# Design review: a helical minibinder against a Lokiarchaeota cold-shock domain protein

The target was a cold-shock domain (CSD)-containing protein from Candidatus Lokiarchaeota; the sequence used may be only one domain of it.

Target sequence: MVLKVVKGTVKWFNSRKGFGFINSEEGNDVFVHYTALSGGEDEYLTLNENDKVEFDVTEGQKGPQASNVVVTEKAPPQFGSYNHGGGGGGGRRNRY

The site spanned target strand residues K11, W12, N14, F19, F21, D29, F31, P64 and Q65, and loop residues R16, K17, K62 and G63, a mix of aromatic, polar and charged chemistry.

Starting binder, 76 residues: SRRMAVRLAREVLDEIRRLLEAAGLRNSVIMRYYDMYLTFRREVNDPNVSERDARLDYMELKELKRHFQEYLRENQ

Backbone model:
């Protein structure tokens, strides 16, 4: 499997459900699961609509998906802008 | 209203269900769409779902349906 570094813009991400889609610069939508987000071990990880990201496209058991997703530019505030699922609830991991 | 948001979301769920039934669970990509469908179905049918969350479900389900339709067209 060949990793491909791609840039894109978050189309939507629901932190309660733990998944969403990134619109890649190549013009296709790529599935993203919250476990693909790159961040600190103790941080709540989420994506917001219109965040700019970089990621790898990997072939998972269920087809292509984003991995190693890093937010490179946070979306600016906008009138009517929404964060799906609030601030990271569905993406939270238990650390023990 | 909450009732209207839930009704709209259920309508899209039914459309996605029909697409899944027609396609069959023939590969792991379609199974990913099925898993997402089940997640939405559970929330939309929760008697405690909020109007806000039902409205988000409706919007997200419309995008899910469009993505799945595009996949099916490209991957007969």
């Amino acid at each position: 499997m060949v990793l491909k570094v791609v840039k894109g813009t978050v189309k939507w991400f629901n932190s309660r459900k733990g998944f969403g889609f990134i619109n890649s610069e190549e013009g296709n939508d790529v599935f993203v699961h919250y476990t693909a987000l790159s961040g600190g071990e103790d941080e709540y990880l989420t994506l917001n609509e219109n965040d700019k990201v970089e990621f790898d496209v990997t072939e998972g058991q269920k087809g292509p998906q984003a991995s190693n997703v890093v937010v490179t530019e946070k979306a600016p505030p906008q009138f009517g802008s929404y964060n799906h699922g609030g601030g990271g609830g569905g993406g939270r991991r238990n650390r023990y | 209203s909450r009732r209207m948001a839930v009704r709209l979301a259920r309508e899209v769920l039914d459309e996605i269900r029909r697409l899944l039934e027609a396609a069959g669970l023939r590969n792991s990509v379609i199974m990913r769409y099925y898993d997402m469908y089940l997640t939405f179905r559970r929330e939309v049918n929760d008697p405690n779902v909020s109007e806000r969350d039902a409205r988000l479900d409706y919007m997200e389900l419309k995008e899910l349906k469009r993505h799945f339709q595009e996949y099916l067209r490209e991957n007969q």

All structures and outcomes were computed rather than measured, with effects on binding predicted by scoring modelled interfaces. At each step a script edited the best design so far, called the incumbent, and the variant was compared with it.

## Helix 3 and the contacts around target W12

Step 1 made D53G+E60V, both in binder helix 3. Neither old residue had a known partner, because the starting design could not be placed reliably on the target. The modelled interaction became far stronger, and the variant became the incumbent. V60 rested against target N14 and K17, while G53 made no consistent contact. A compact side chain at position 60 may have fitted better than the longer glutamate, but the effects of the two edits could not be separated.

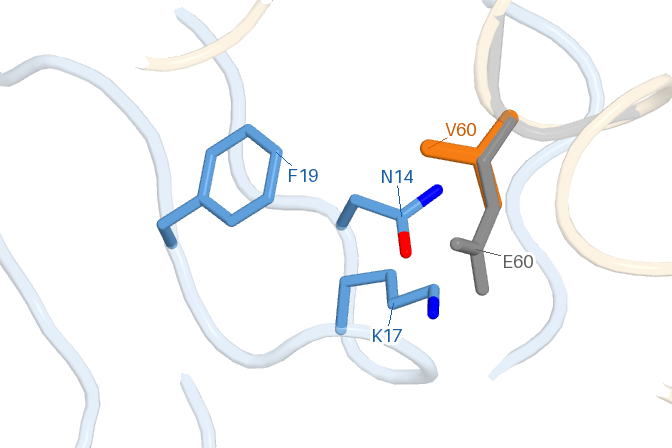
E60V with target N14, K17 and F19, the old binder laid onto the new pose; the old side chain is gray, the new one orange and target residues blue. Dashes in these pictures mark polar contacts in a single prediction; the discussion ignores those that don't recur across predictions.

Step 2 made Y33I in helix 2, replacing a tyrosine that hydrogen-bonded to target W12 and lay against W12 and F21. The variant scored far below the incumbent and had no dependable binding pose. Isoleucine is hydrophobic but has neither a flat ring nor a hydroxyl, so it probably could not engage these aromatic residues in the same way.

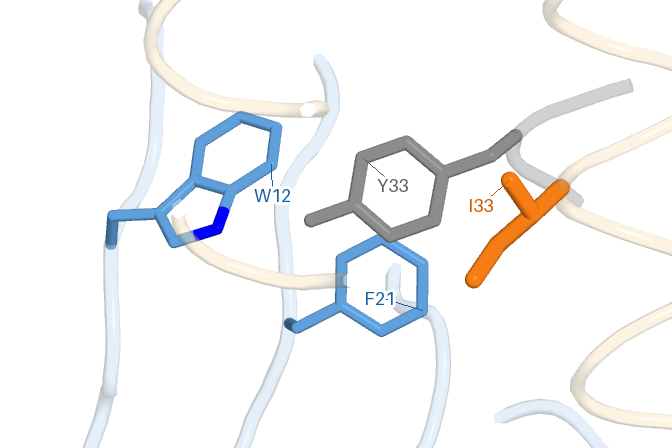
Y33I beside target W12 and F21.

Step 3 made H67R in helix 3, where the histidine also leaned on target W12. The modelled interaction weakened sharply, and the binder's placement became uncertain. A small ring may suit the tryptophan better than a long, flexible arginine, whose positive charge could also be unwelcome at a site rich in basic residues.

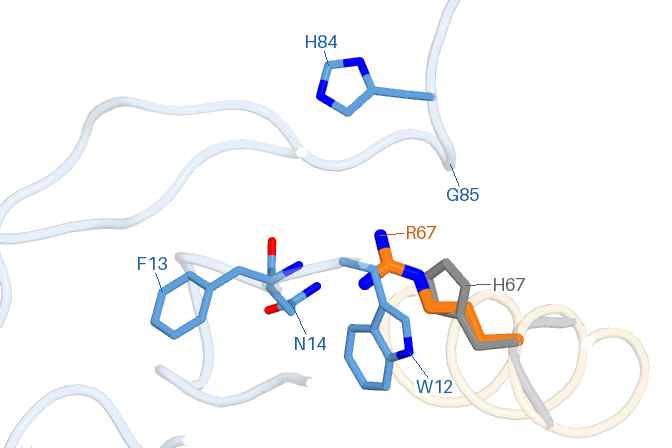
H67R laid onto the earlier design's pose, with target W12, F13, N14, H84 and G85.

Step 4 made M59E in helix 3, at a methionine that only grazed target R16. This scored far above the incumbent and was carried forward with D53G+E60V. E59 had no persistent target partner, so direct contacts did not explain the gain. Added negative charge near target R16 and K17 was one possible reason, and replacing a largely unused hydrophobic side chain was another.

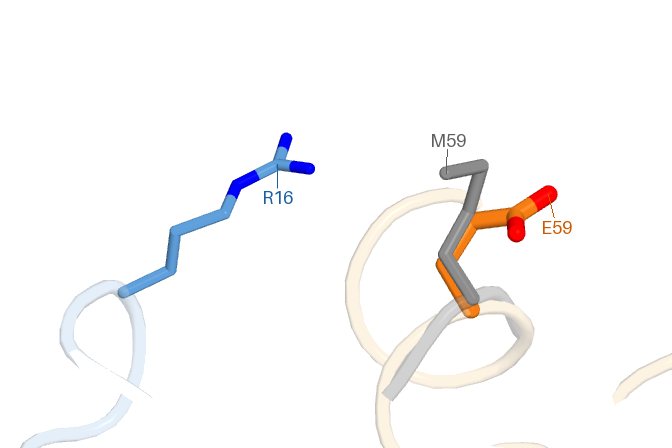
M59E with target R16.

Step 5 made Y33L, returning to the tyrosine that met target W12 and F21. The modelled interaction was much weaker, with no reliable pose. Leucine suits a helix better than isoleucine does, so the shared result pointed to the loss of tyrosine's shape or hydrogen bond more than to poor helix formation.

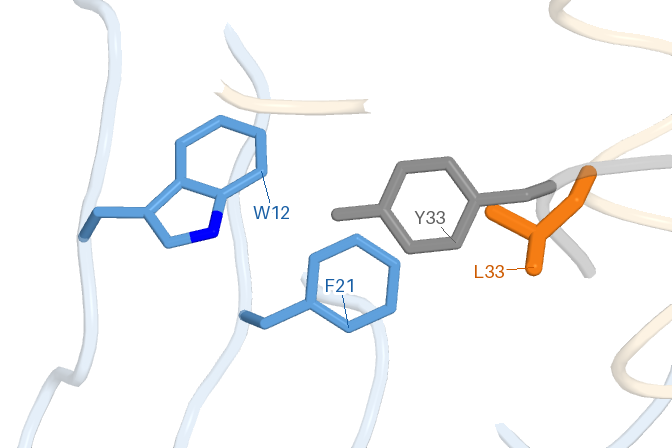
Y33L beside target W12 and F21.

## The basic loops and the aromatic surface

Step 6 made D35T in helix 2, where the aspartate lay against target K62 and formed a salt bridge with it. The variant scored below the incumbent. T35 still touched K62, but a neutral side chain could not keep the charge pair, which was the likely cost. New contacts with the target's tail did not compensate: binder F40 met Y96, and binder E43 hydrogen-bonded to N94 and Y96.

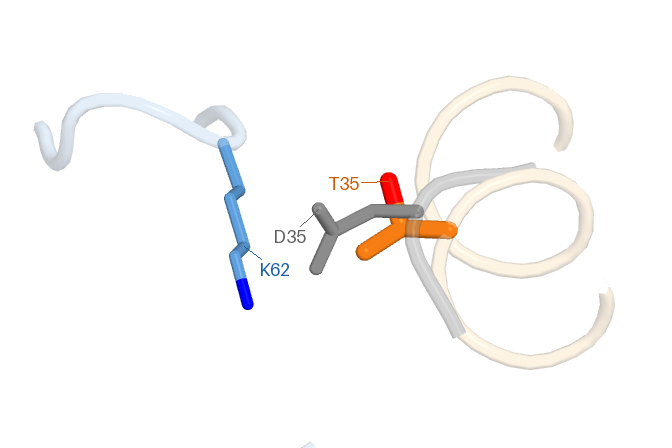
D35T with target K62.

Step 7 made L64E in helix 3, at a leucine nestled against target W12. The modelled interaction got far weaker, and no trustworthy arrangement of the complex remained. Leucine can cover a tryptophan ring with nonpolar surface, whereas glutamate would probably have to shed water there without a charged partner in return. Negative charge on helix 3 was therefore not a benefit everywhere.

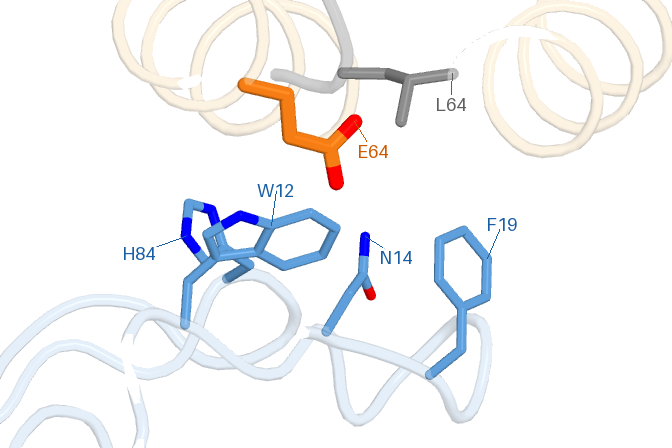
L64E with target W12, N14, F19 and H84.

Step 8 made L56I in helix 3, where the leucine sat against target R16 and K17. The modelled interaction was essentially unchanged, and the incumbent kept L56. I56 only brushed the same residues, suggesting that close packing at this position mattered little, at least between these similar side chains.

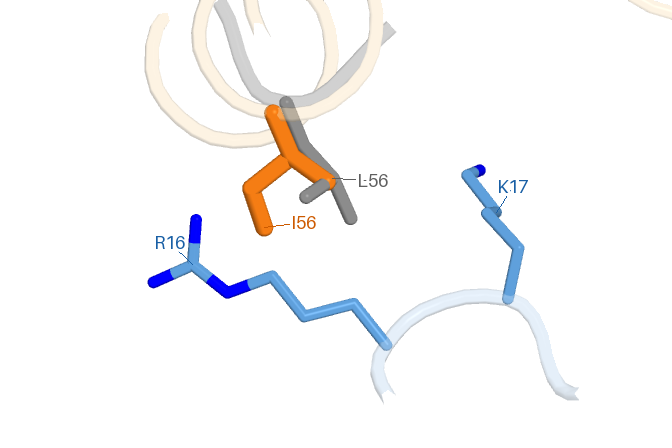
L56I with target R16 and K17.

Step 9 combined Y33L+L56I, changing both the tyrosine on target W12 and F21 and the leucine beside target R16 and K17. The pair scored far below the incumbent and could not be positioned with confidence. Y33L was the likely cause, since it had done the same alone, while L56I alone had been neutral.

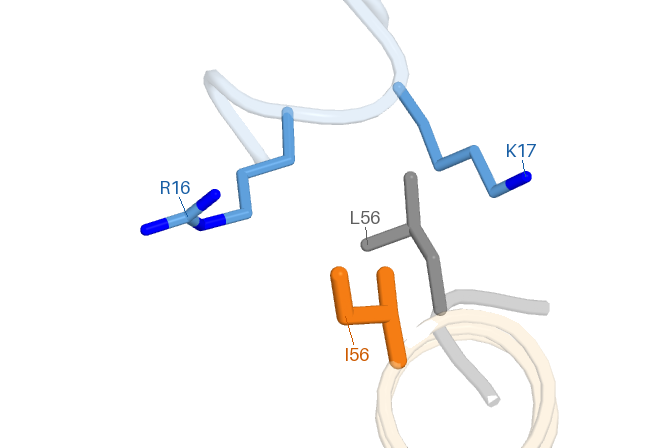
The L56I edit of Y33L+L56I, with target R16 and K17.

Step 10 made Y33H, putting a different ring in place of the tyrosine that contacted target F21 and hydrogen-bonded to W12. A large drop in the modelled interaction followed, along with loss of a defined pose. Histidine is aromatic and can form hydrogen bonds, but it is smaller and holds its polar atoms elsewhere. Taken with isoleucine and leucine, it suggested that the position needed tyrosine's larger ring, the reach of its hydroxyl, or both.

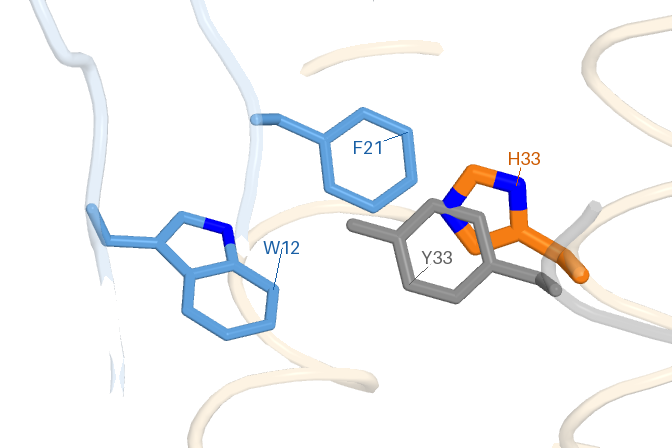
Y33H beside target W12 and F21.

## The polar rim and helix 2

Step 11 made V60S+Y71F in helix 3. The valine had rested on target N14 and K17, while the tyrosine had only skimmed target K11 and D29. The modelled interaction got weaker. S60 hydrogen-bonded to N14, and F71 remained marginal. Elsewhere, binder M36 gained contact with target W12, but binder S28 left target P64, binder V29 left target D29, and binder R32 lost its hydrogen bond to the backbone of target K62. The new hydrogen bond may not have repaid the lost valine packing, although Y71F could also have contributed.

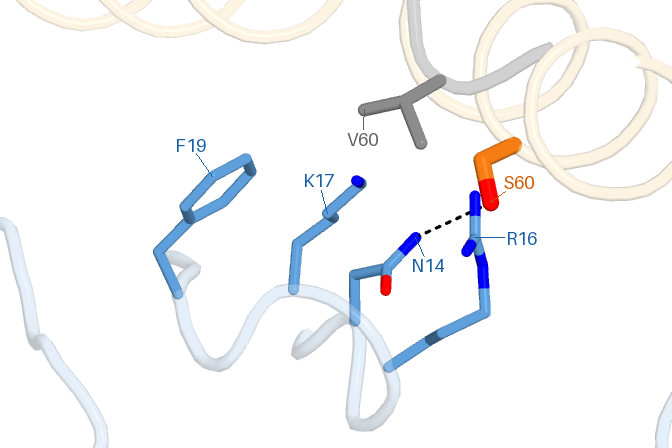
V60S with target N14, R16, K17 and F19.

Step 12 made D35P+E74D. Both old residues formed salt bridges, D35 from helix 2 to target K62 and E74 from helix 3 to target K11. The result fell far below the incumbent, with no settled pose. Proline removed a charge and probably distorted helix 2, while the shorter aspartate may have struggled to reach K11. Either or both could have been responsible.

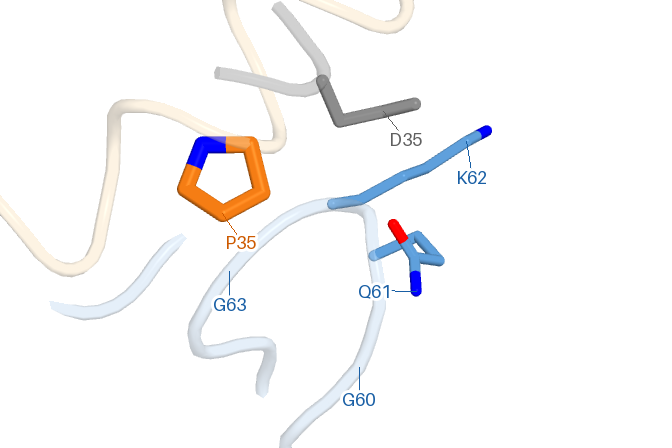
D35P with target G60, Q61, K62 and G63.

Step 13 made D35R+D57E, altering the aspartate paired with target K62 and a helix 3 aspartate paired with target K17. The modelled interaction became much weaker, and the binder lacked a credible placement. Arginine would be expected to repel K62, making it the more obvious suspect. D57E kept its charge but changed its reach, and was not tested alone.

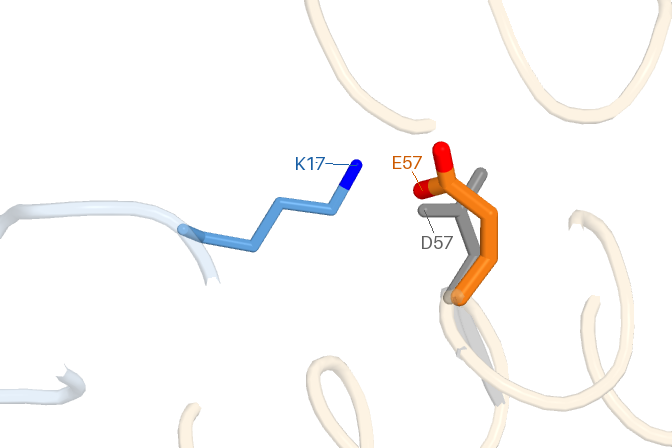
D57E laid onto the earlier design's pose, with target K17.

Step 14 made V29A+F40V in helix 2. V29 had touched target F21 and D29, and F40 had lain against target K17 and F19. This variant scored far below the incumbent, leaving its pose unresolved. Both edits shrank hydrophobic side chains and plausibly left the target's aromatic surface less well covered, though their separate shares were unknown.

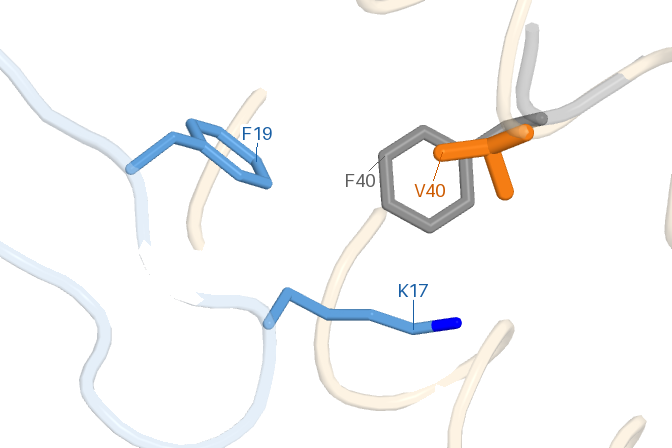
F40V laid onto the earlier design's pose, with target K17 and F19.

Step 15 made D35E, lengthening the acid that formed the salt bridge to target K62. The modelled interaction weakened. E35 stayed in contact with K62 but lost the salt bridge despite keeping its charge. As threonine had also lost it, the likely requirement was a carboxylate held at aspartate's distance from the helix.

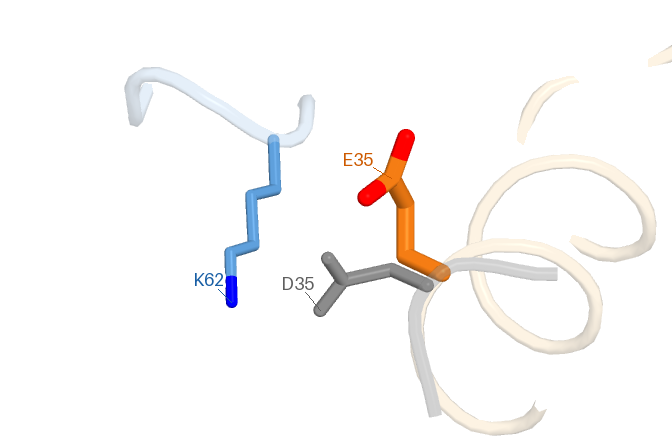
D35E with target K62.

Step 16 made V60D, at the helix 3 valine lying against target N14 and K17. The variant scored above the incumbent and replaced it. D60 hydrogen-bonded to N14 and formed a salt bridge with target R16. Binder D57 also gained a salt bridge to R16, and binder M36 reached target W12.

Binder S28, V29 and R32 lost the same contacts as in step 11. Because that step had also shown the N14 hydrogen bond and the M36 gain, charge pairing with R16 was the likeliest advantage here. The starting glutamate had carried the same charge, so aspartate's shorter length may have mattered, but the start also differed at positions 53 and 59.

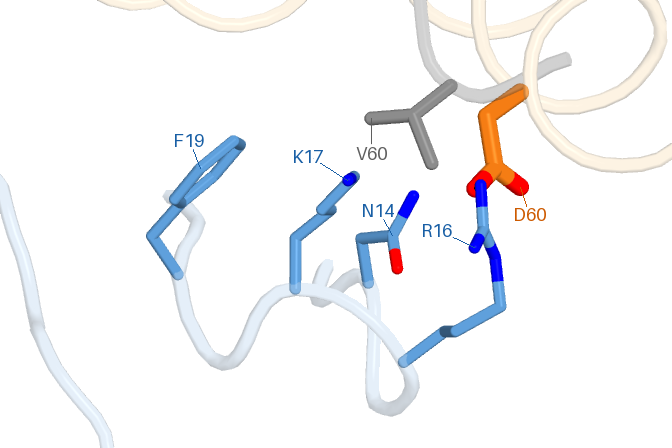
V60D with target N14, R16, K17 and F19.

## The surface around target F21 and F31

Step 17 made M36W in helix 2, where the methionine lay among target W12, F19, F21 and F31. The modelled interaction was far weaker, and the complex had no reliable geometry. Flexible methionine can adapt to the space between rings, whereas a bulky, rigid tryptophan probably could not fit.

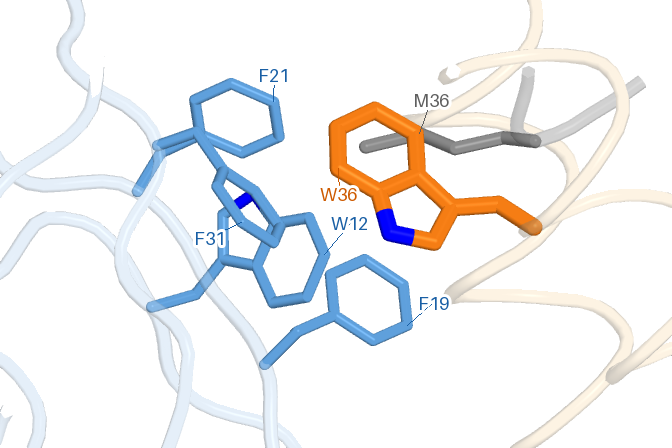
M36W with target W12, F19, F21 and F31.

Step 18 made R32L in helix 2. The arginine had stretched along target F21, F31 and K62 and hydrogen-bonded to target Q65. The edit scored far below the incumbent. L32 retained contact with F21, F31 and K62 but lost the bond to Q65. Arginine's polar tip therefore appeared important, through that bond and possibly through attraction between its charge and the aromatic rings.

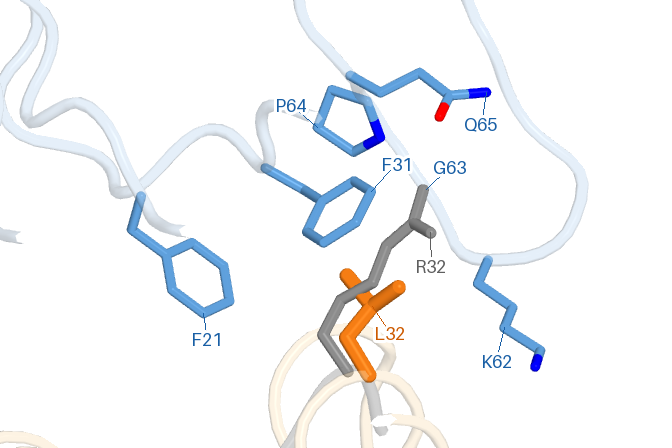
R32L with target F21, F31, K62, G63, P64 and Q65.

## The whole interface

The best design came from step 16 and differed from the start by D53G+M59E+E60D, with position 60 having passed through valine. It scored far above the starting design, and its interface was predicted with confidence.

Final sequence: SRRMAVRLAREVLDEIRRLLEAAGLRNSVIMRYYDMYLTFRREVNDPNVSERGARLDYEDLKELKRHFQEYLRENQ

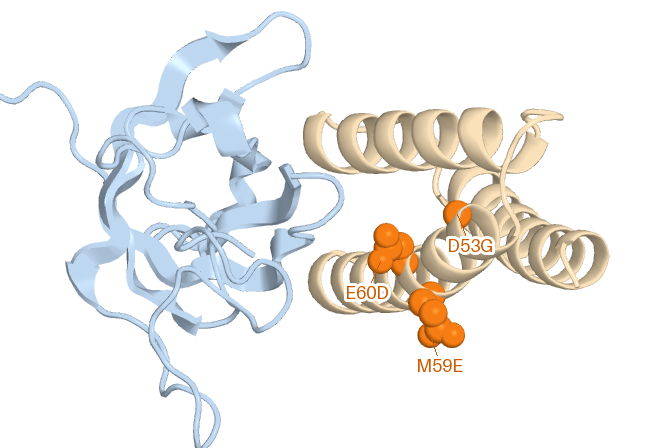
The final complex, with the target pale blue, the binder pale orange and side chains that differ from the start as orange spheres.

The predictions favored a binder that covered the target's aromatic surface with closely fitted side chains. On helix 2, that meant arginine at 32 to span target F21 and F31 and reach Q65, tyrosine at 33 for target W12 and F21, and flexible methionine at 36 among the rings. On helix 3, nonpolar L64 and the H67 ring added to the cover of W12. Binder V29 and F40 also appeared worth keeping, although they were only changed together.

Around that core, the predictions favored acids facing the target's basic residues, most clearly aspartate at 35 for K62 and aspartate at 60 for R16 and nearby N14. Glutamate at 59 helped without a steady contact. Further salt bridges joined binder E43 to target K17, binder D57 to target R16 and K17, and binder E74 to target K11, though none was tested in isolation. Position 56 accepted leucine or isoleucine.

The predictions argued against aliphatic residues or histidine at 33, tryptophan's bulk at 36, leucine at 32, and glutamate at 64 or arginine at 67 beside target W12. They also disfavored every replacement tried for binder D35, even the one that kept its charge.